The starting design is an 80-residue helical minibinder, and its target is a HEPN domain-containing protein.

Target sequence: MTTPAPASVEGLLLTADRLLDGELADATTAGRHRGACLALRTALELCVDRVLEAATPGLSRTTGRAKLLLLHSVAPAETARRAKALWSQLSLGCHYHLYELGPTYDQVRDWRTEADDLVRELIH

Starting design: SLSFKEYVKEILKAEGYGKNPARVKRVMKLAYSLVKKGKTQEEIKEVVRKVFKTDRYDFVVNLVRFLAKRARKKLEEFLQ

A model of the two together, with the target as the first chain:
């Protein structure tokens, strides 16, 4: 019996890259961009979870907003601010209304680059 | 930048504990007293669950343990 491997930060970043590169032929462009935002937000949350769990077991078992407030106590202030900003942008990219324009390729690509930088800063 | 009191209040608000701050503070005081006695996280949660008849404050226990480790004096001042 096989269980699925847990998602990894690196795997989620690669998933976002594949979605941006068009690797889900049956999905619309908007669907691929939404999926990329979800993958990036999940990767960022896993990084933050790791940092919070190292500080106190169970600290990561909270809402995303509370995680980002707590991050200010365990990471450099600028890193925590950038993580909160990216998380907020990715959340909008995940949850836009059907009748709204989703994020553009260029916007998601910029968020992908920022996610890479934040991952490196949070997980040395 | 937020003061320690404002920081703690924002975290609690983000978790939905803003409606009854006096009760949440009672939970925090109990949890901290048990931290000082050297109780484990699970022991503290068990006591808090029994006293308040709910498991909804498990995160508050985690938060108190975190703050006691990183900012004990400020936590004590907050709880007075």
């Amino acid at each position: 019996m096989t269980t699925p491997a847990p998602a990894s930060v690196e795997g989620l970043l690669l998933t976002a890259d594949r979605l941006l590169d068009g690797e889900l032929a049956d999905a619309t462009t908007a669907g691929r961009h939404r999926g990329a935002c979800l993958a990036l937000r999940t990767a960022l949350e896993l990084c933050v979870d790791r940092v919070l769990e190292a500080a106190t077991p169970g600290l990561s078992r909270t809402t995303g907003r509370a995680k980002l407030l707590l991050l200010h106590s365990v990471a450099p202030a600028e890193t925590a601010r950038r993580a909160k900003a990216l998380w907020s942008q990715l959340s909008l990219g995940c949850h836009y209304h059907l009748y709204e324009l989703g994020p553009t390729y260029d916007q998601v690509r910029d968020w992908r680059t920022e996610a890479d930088d934040l991952v490196r800063e949070l997980i040395h | 930048s937020l003061s320690f009191k404002e920081y703690v209040k924002e975290i609690l608000k983000a978790e939905g504990y803003g409606k009854n701050p006096a009760r949440v503070k009672r939970v925090m005081k109990l949890a901290y007293s048990l931290v000082k006695k050297g109780k484990t996280q699970e022991e503290i949660k068990e006591v808090v669950r029994k006293v308040f008849k709910t498991d909804r404050y498990d995160f508050v226990v985690n938060l108190v343990r975190f703050l006691a480790k990183r900012a004990r004096k400020k936590l004590e001042e907050f709880l007075q």

Every structure and binding outcome described here is computed rather than measured.

The binder rests on the target mainly through helices 1 and 4. On helix 1, Tyr7 lies against target Leu69 and hydrogen-bonds to its backbone and to target Ser73. Binder Ile11 covers target Leu69 and Leu70, while binder Glu10, Ala14 and Glu15 meet the target stretch from Thr62 to Ala66. On helix 4, Phe66 sits among target Ala55, Thr56, Leu59, Leu70, Ser73 and Val74, with binder Phe59, Asn62 and Arg70 making contacts on either side. Each mutant is built on and compared with the best design so far, called the working design.

In the Y7I and F66S mutant, the predicted bond with the target is far weaker than in the starting design. The binder no longer settles into a reliable position, so new contacts cannot be assigned. Removing aromatic rings from both contact helices plausibly costs much of the packing, but the two effects cannot be separated. Neither mutation is kept.

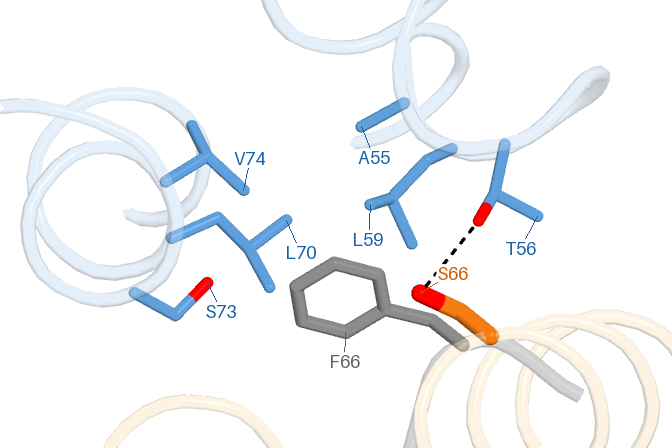
F66S is shown near target Thr56, Leu59, Leu70 and Ser73, with the old side chain gray, the new one orange and target residues blue. The close-ups each come from a single predicted structure, whose polar contacts are dashed; the text counts only contacts that most of the models share.

Q41V is predicted to be indistinguishable from the working design. Binder Gln41, on helix 3, hydrogen-bonds to the backbone of Pro57 in a target loop, whereas the short, nonpolar valine makes no lasting contact. That bond appears to contribute little, and the working design is unchanged.

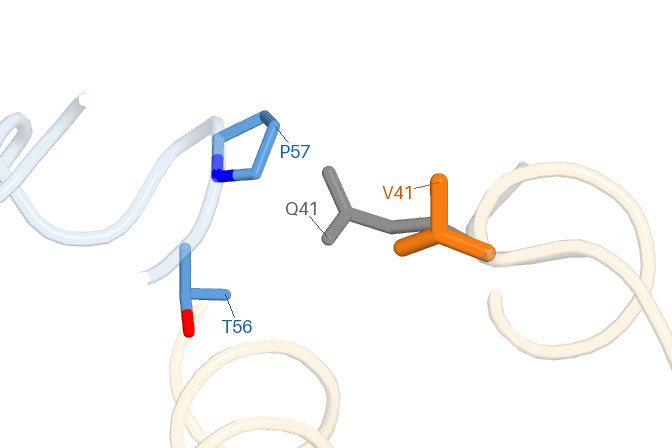
Q41V is shown beside target Thr56 and Pro57.

In terms of predicted binding, F66H makes the binder far superior to the working design. Phenylalanine offers only packing. Histidine touches less of the target, but stays against Thr56 and Leu59 and adds hydrogen bonds to Thr56 and Ser73. A ring with polar atoms seems to suit a site that mixes hydroxyl groups with hydrocarbon. The gain comes even though binder Tyr7 and Arg70 lose hydrogen bonds to target Ser73, and binder Glu15 loses its bond to target Thr62. F66H is carried forward.

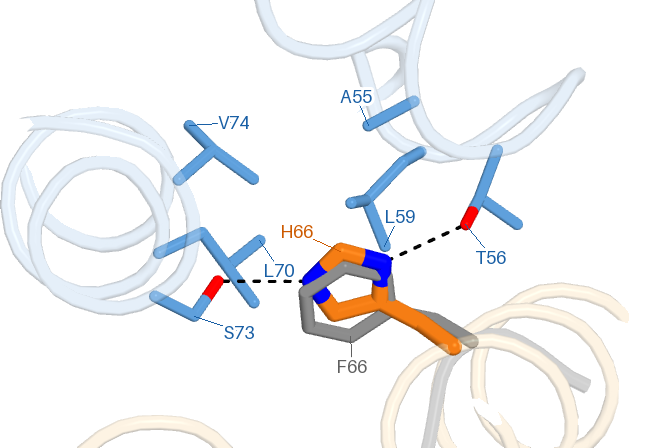
F66H is shown among target Thr56, Leu59, Leu70, Ser73 and Val74.

With Y7K, the modelled bond with the target is weaker than in the working design. Binder Tyr7 both packs against target Leu69 and hydrogen-bonds to its backbone, while lysine only grazes target Leu69 and His72. A flexible, charged chain is probably a poor substitute for a broad ring on this leucine surface. Tyrosine stays.

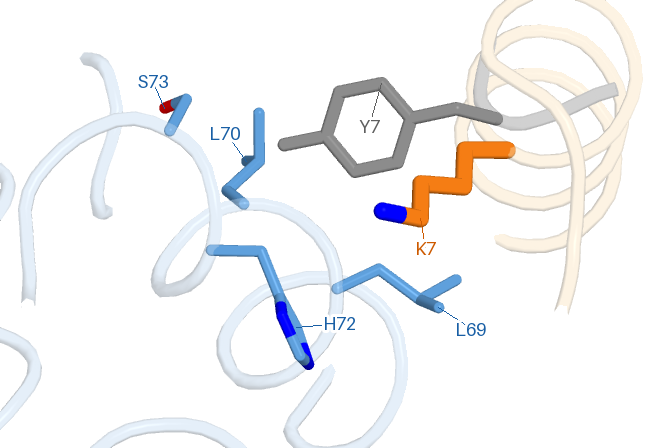
Y7K is shown with target Leu69, Leu70, His72 and Ser73.

The pair Y7I and L63I is expected to bind far more loosely than the working design. Binder Ile7 has no side-chain hydrogen-bond donor and hardly reaches target Leu69. At binder position 63, leucine's faint contact with target Leu59 and Leu70 fades with isoleucine. The more visible loss is at position 7, although either mutation may contribute, and both are dropped.

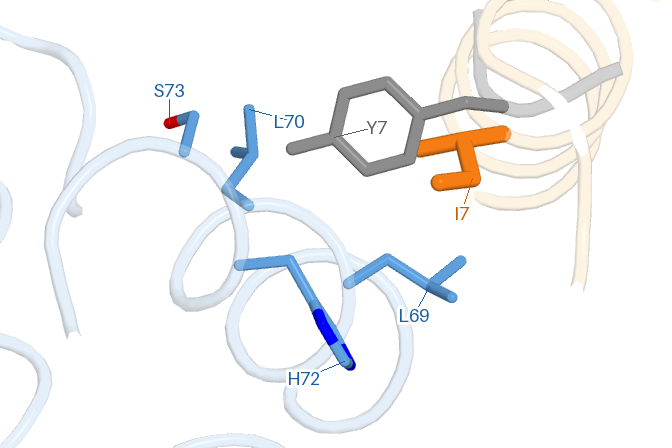
Y7I is shown with target Leu69, Leu70, His72 and Ser73.

For computed binding, H66E leaves the binder far inferior to the working design. Glutamate keeps a hydrogen bond to target Thr56 and lies against target Leu59 and Val74, but gives up histidine's bond to Ser73 and its packing against Thr56. Polarity alone is apparently insufficient, and a negative charge may be costly in this partly nonpolar site. Histidine is retained.

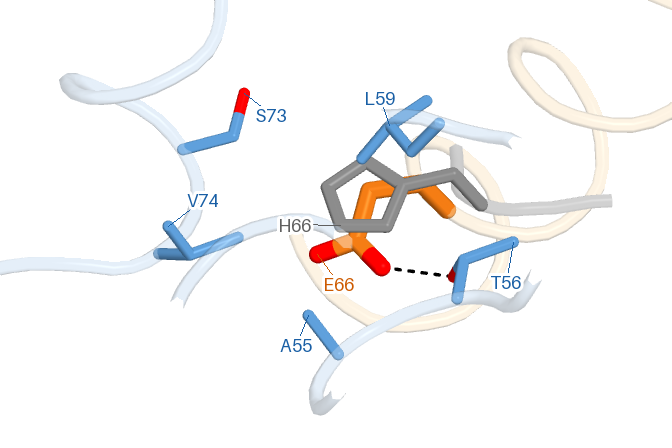
H66E is shown among target Thr56, Leu59, Ser73 and Val74.

In the I11L and H66N mutant, predicted binding is far weaker than in the working design. Binder Ile11 had covered target Leu69 and Leu70, and binder His66 had linked target Thr56 and Ser73, but now no dependable arrangement of the complex emerges. Asparagine can form hydrogen bonds yet lacks a ring, which is one possible cause, though this pair does not isolate it. Both mutations are set aside.

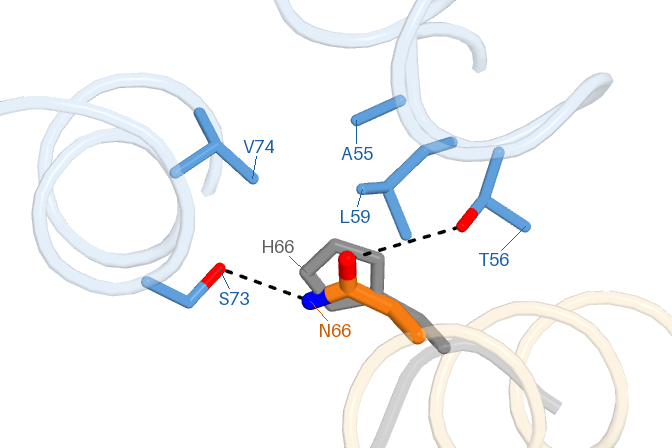
H66N is shown near target Thr56, Leu59 and Ser73.

H66A is predicted to bind far more loosely than the working design. A methyl group cannot supply histidine's hydrogen bonds to target Thr56 and Ser73 or fill the same space, and the binder's placement becomes uncertain. Because this mutation stands alone, it shows how heavily the modelled interface depends on this side chain. Histidine stays.

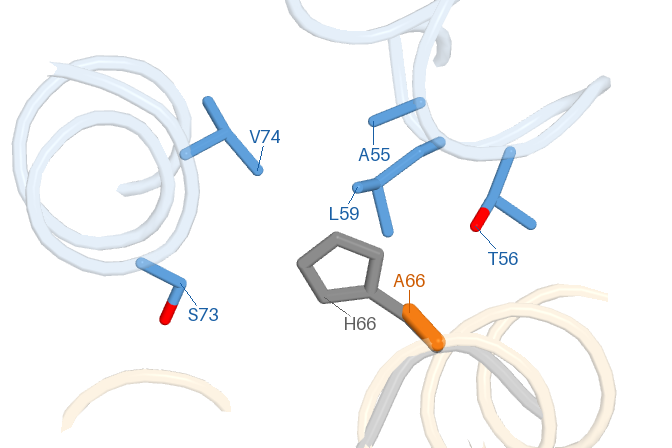
H66A is shown near target Ala55, Thr56, Leu59 and Ser73.

Together, L63Y and H66S make the binder far inferior to the working design in expected binding. Serine is probably too short to replace histidine between target Thr56 and Ser73, while tyrosine adds bulk where binder Leu63 only brushed target Leu59 and Leu70. With no trustworthy model of the complex, contacts cannot divide the blame. Neither mutation is adopted.

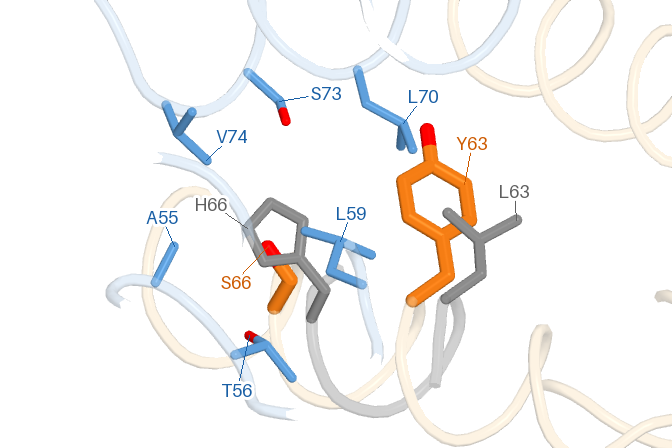
H66S and L63Y are shown with target Thr56, Leu59, Leu70 and Ser73.

In the Y7W and R65V mutant, the predicted bond with the target is stronger than in the working design. Tryptophan preserves tyrosine's packing and backbone hydrogen bond at target Leu69, and its larger ring also reaches target Ser73. Binder residue 65 only skims target Thr56, whether it is arginine or valine. The contacts point toward tryptophan as the cause, but an effect of valine cannot be excluded. Both mutations enter the working design.

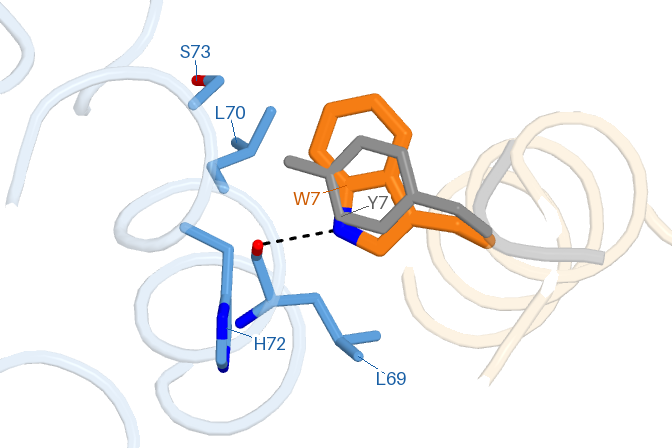
Y7W is shown with target Leu69, Leu70, His72 and Ser73.

I11V is computed to bind about as tightly as the working design. Valine is a carbon smaller but still covers target Leu69 and Leu70, and binder Trp7 now also contacts Leu70, perhaps making up the difference. With no clear gain, isoleucine remains.

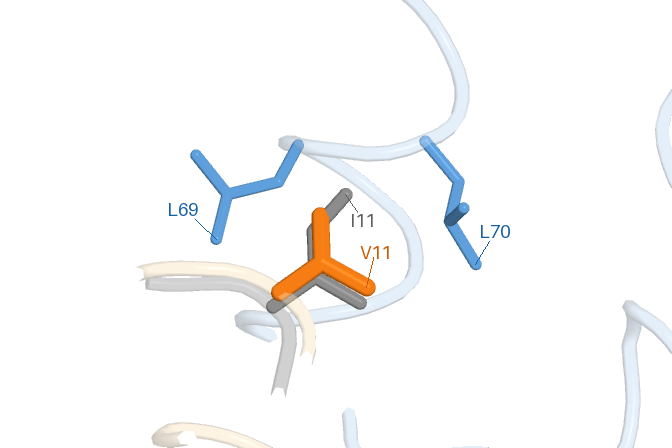
I11V is shown against target Leu69 and Leu70.

In terms of modelled binding, A14E with E15A makes the binder superior to the working design. Binder Ala14 had rested against target Ala66. Glu14 extends that packing to target Arg65 and Leu69, and a backbone hydrogen bond forms with target Thr63. At binder position 15, alanine gives up glutamate's hydrogen bonds to Thr63 and most of its contact with target Thr62 and Ala66. Elsewhere, binder Glu10 gains packing against target Leu69, and binder Phe59 against target Leu59. The benefit could come from broader packing, from removing a partly buried charge at position 15, or from both. The pair is carried forward.

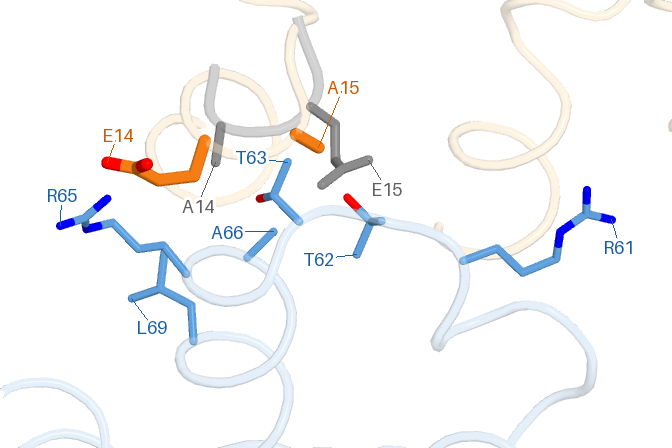
A14E and E15A are shown with target Thr62, Thr63, Arg65, Ala66 and Leu69.

With H66Y, the bond with the target is predicted to be about as strong as in the working design. Tyrosine lacks histidine's hydrogen bond to target Thr56, but it bonds to target Ser73 and spreads its packing to target Ala55, Ser73 and Val74. Histidine and tyrosine thus share a ring and a hydrogen bond to Ser73, which may be the combination that matters. The working design keeps histidine.

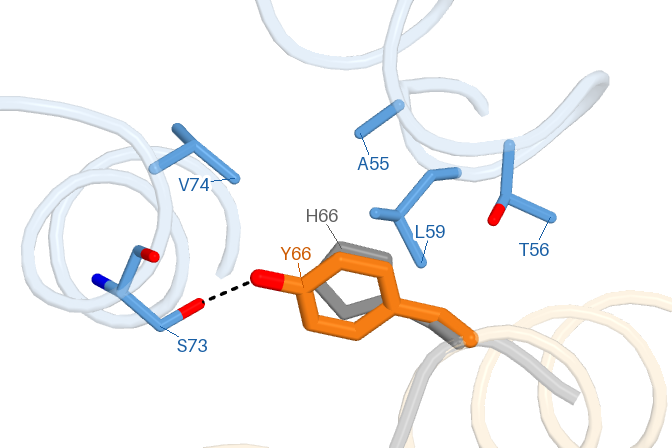
H66Y is shown among target Ala55, Thr56, Leu59, Ser73 and Val74.

The pair A15E and H66L is expected to bind more loosely than the working design. Leucine maintains packing against target Thr56 and Leu59 but cannot form histidine's hydrogen bonds. Restored binder Glu15 bonds to target Thr63 again and binder Glu10 gains a salt bridge with target Arg65, while binder Glu14 and Phe59 lose packing against target Leu69 and Leu59, respectively. Either mutation could account for the decline, and neither is kept.

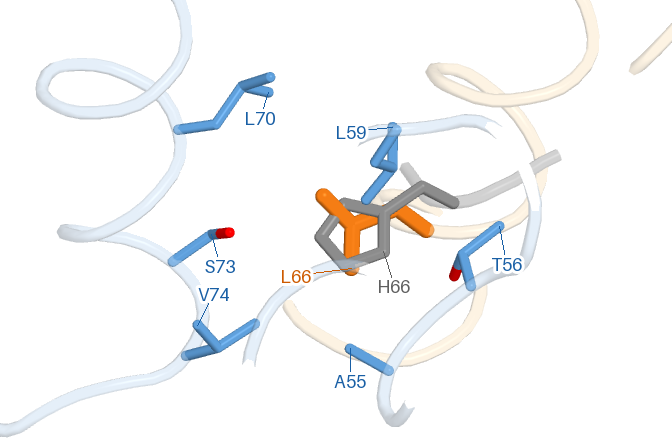
H66L is shown among target Thr56, Leu59, Leu70 and Ser73.

For predicted binding, Q41H with N62F puts the binder on par with the working design. Binder Gln41 and Asn62 hydrogen-bond to the target backbone at Pro57 and Gly58, respectively, and the new rings simply lean on those residues. Binder Arg70 also loses its bond to the backbone of target Ser73. Packing seems an adequate substitute along this loop, but the mutations are not taken up.

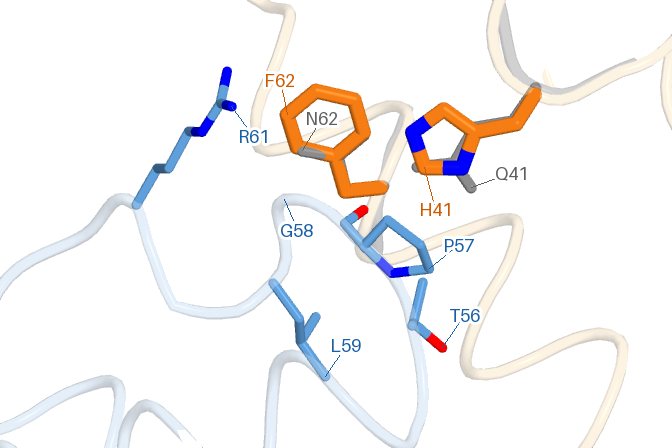
N62F and Q41H are shown along target Thr56, Pro57, Gly58, Leu59 and Arg61.

In the Q41S and K69H mutant, computed binding is about as strong as in the working design. There, binder Gln41 bonds to target Pro57, and binder Lys69 to target Thr56 and the backbone of Ala55. Neither replacement holds a persistent contact. Such bonds may be worth little because water can satisfy the same groups. The working design stands.

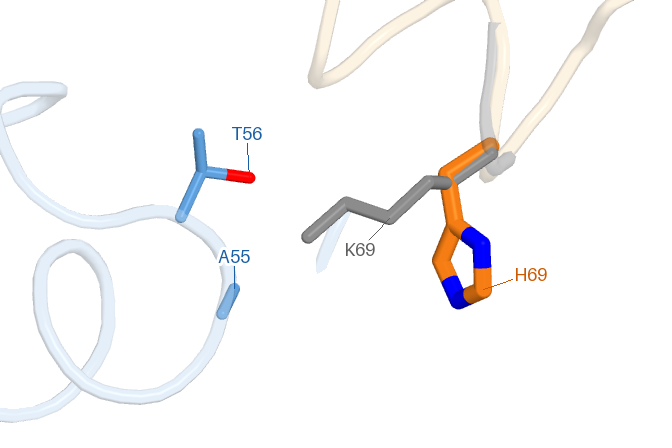
K69H is shown beside target Ala55 and Thr56.

E14A with R70V is predicted to be indistinguishable from the working design. Binder Ala14 keeps the backbone hydrogen bond to target Thr63 and the packing against target Arg65 and Ala66, although both it and binder Glu10 cease to pack against target Leu69. Valine loses the bond from binder Arg70 to the backbone of target Ser73. Glutamate at position 14 therefore looks dispensable, which suggests, without isolating it, that E15A mattered in the earlier pair. Neither mutation is retained.

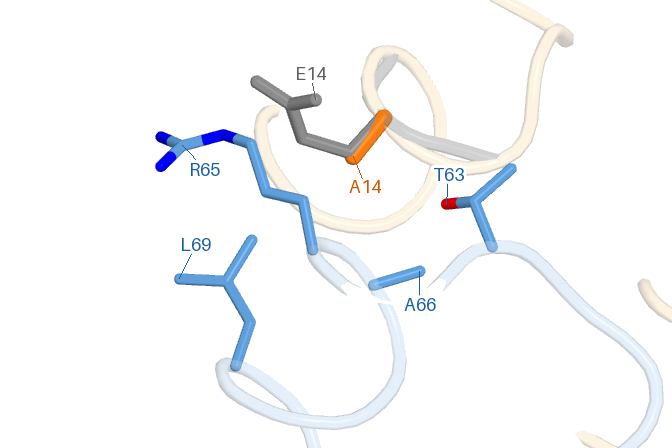
E14A is shown with target Thr63, Arg65, Ala66 and Leu69.

In expected binding, I11L with R70K leaves the binder on par with the working design. Leucine covers target Leu69 and Leu70 as isoleucine does and also reaches target Ala66. Lysine trades arginine's backbone hydrogen bond for a light touch on target Ser73 and Val74. Since leucine is tolerated here, H66N becomes the likelier cause of the earlier loss with I11L, though the surrounding sequence has changed. The working design is unaltered.

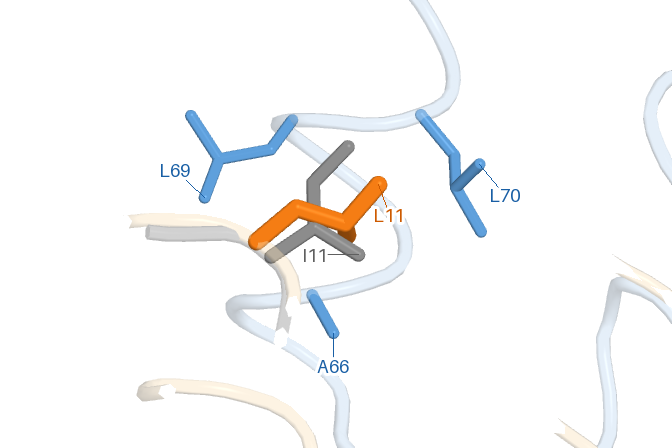
I11L is shown against target Ala66, Leu69 and Leu70.

In the N62D and K69R mutant, the modelled bond with the target is about as strong as in the working design. Aspartate still lies against target Gly58 but, lacking asparagine's amide donor, no longer hydrogen-bonds to it. Arginine keeps lysine's bond to the backbone of target Ala55 and loses the one to Thr56. These polar contacts again appear expendable, and the mutations are not carried forward.

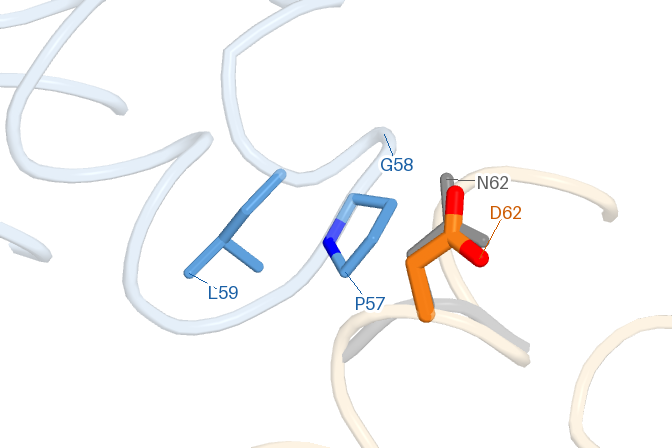
N62D is shown beside target Pro57, Gly58 and Leu59.

The best design overall carries Y7W, A14E, E15A, R65V and F66H. It is predicted to bind far better than the starting design, and its interface is modelled with confidence.

Final design: SLSFKEWVKEILKEAGYGKNPARVKRVMKLAYSLVKKGKTQEEIKEVVRKVFKTDRYDFVVNLVVHLAKRARKKLEEFLQ

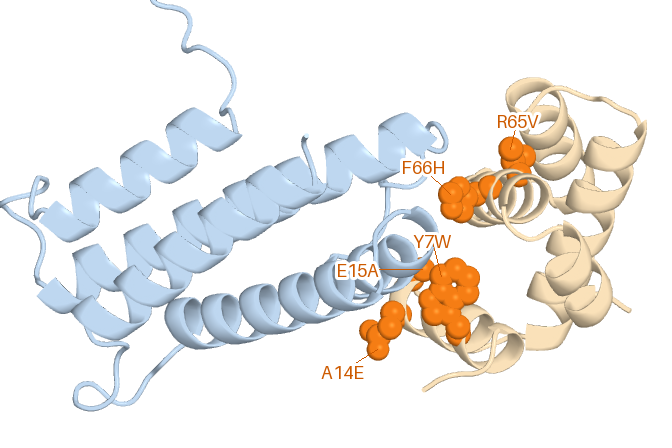
The whole final complex is shown with the target pale blue, the binder pale orange and the side chains that differ from the start as orange spheres.

Against this target, the predictions favor a binder anchored at its positions 66 and 7. Position 66 does best with a ring that packs against target Thr56 and Leu59 while hydrogen-bonding to target Ser73, as histidine and tyrosine do. Phenylalanine, glutamate and alanine fare far worse than histidine, and mutants that include serine, asparagine or leucine there also lose ground. Position 7 favors a broad aromatic side chain with a hydrogen-bond donor for the backbone of target Leu69. Tyrosine serves and tryptophan, tested alongside R65V, appears better, whereas lysine and probably isoleucine are best avoided.

Around these anchors, the predictions accept isoleucine, valine or leucine at binder position 11, over target Leu69 and Leu70. They prefer glutamate at binder position 14 and alanine at 15 to the reverse, although alanine at both also appears acceptable. Binder Phe59 supplies nonpolar packing, but its importance is untested. The hydrogen bonds from binder positions 41, 62, 69 and 70 can be exchanged or lost with little predicted effect, so they deserve less attention than the rings that both pack against the target and hydrogen-bond to it.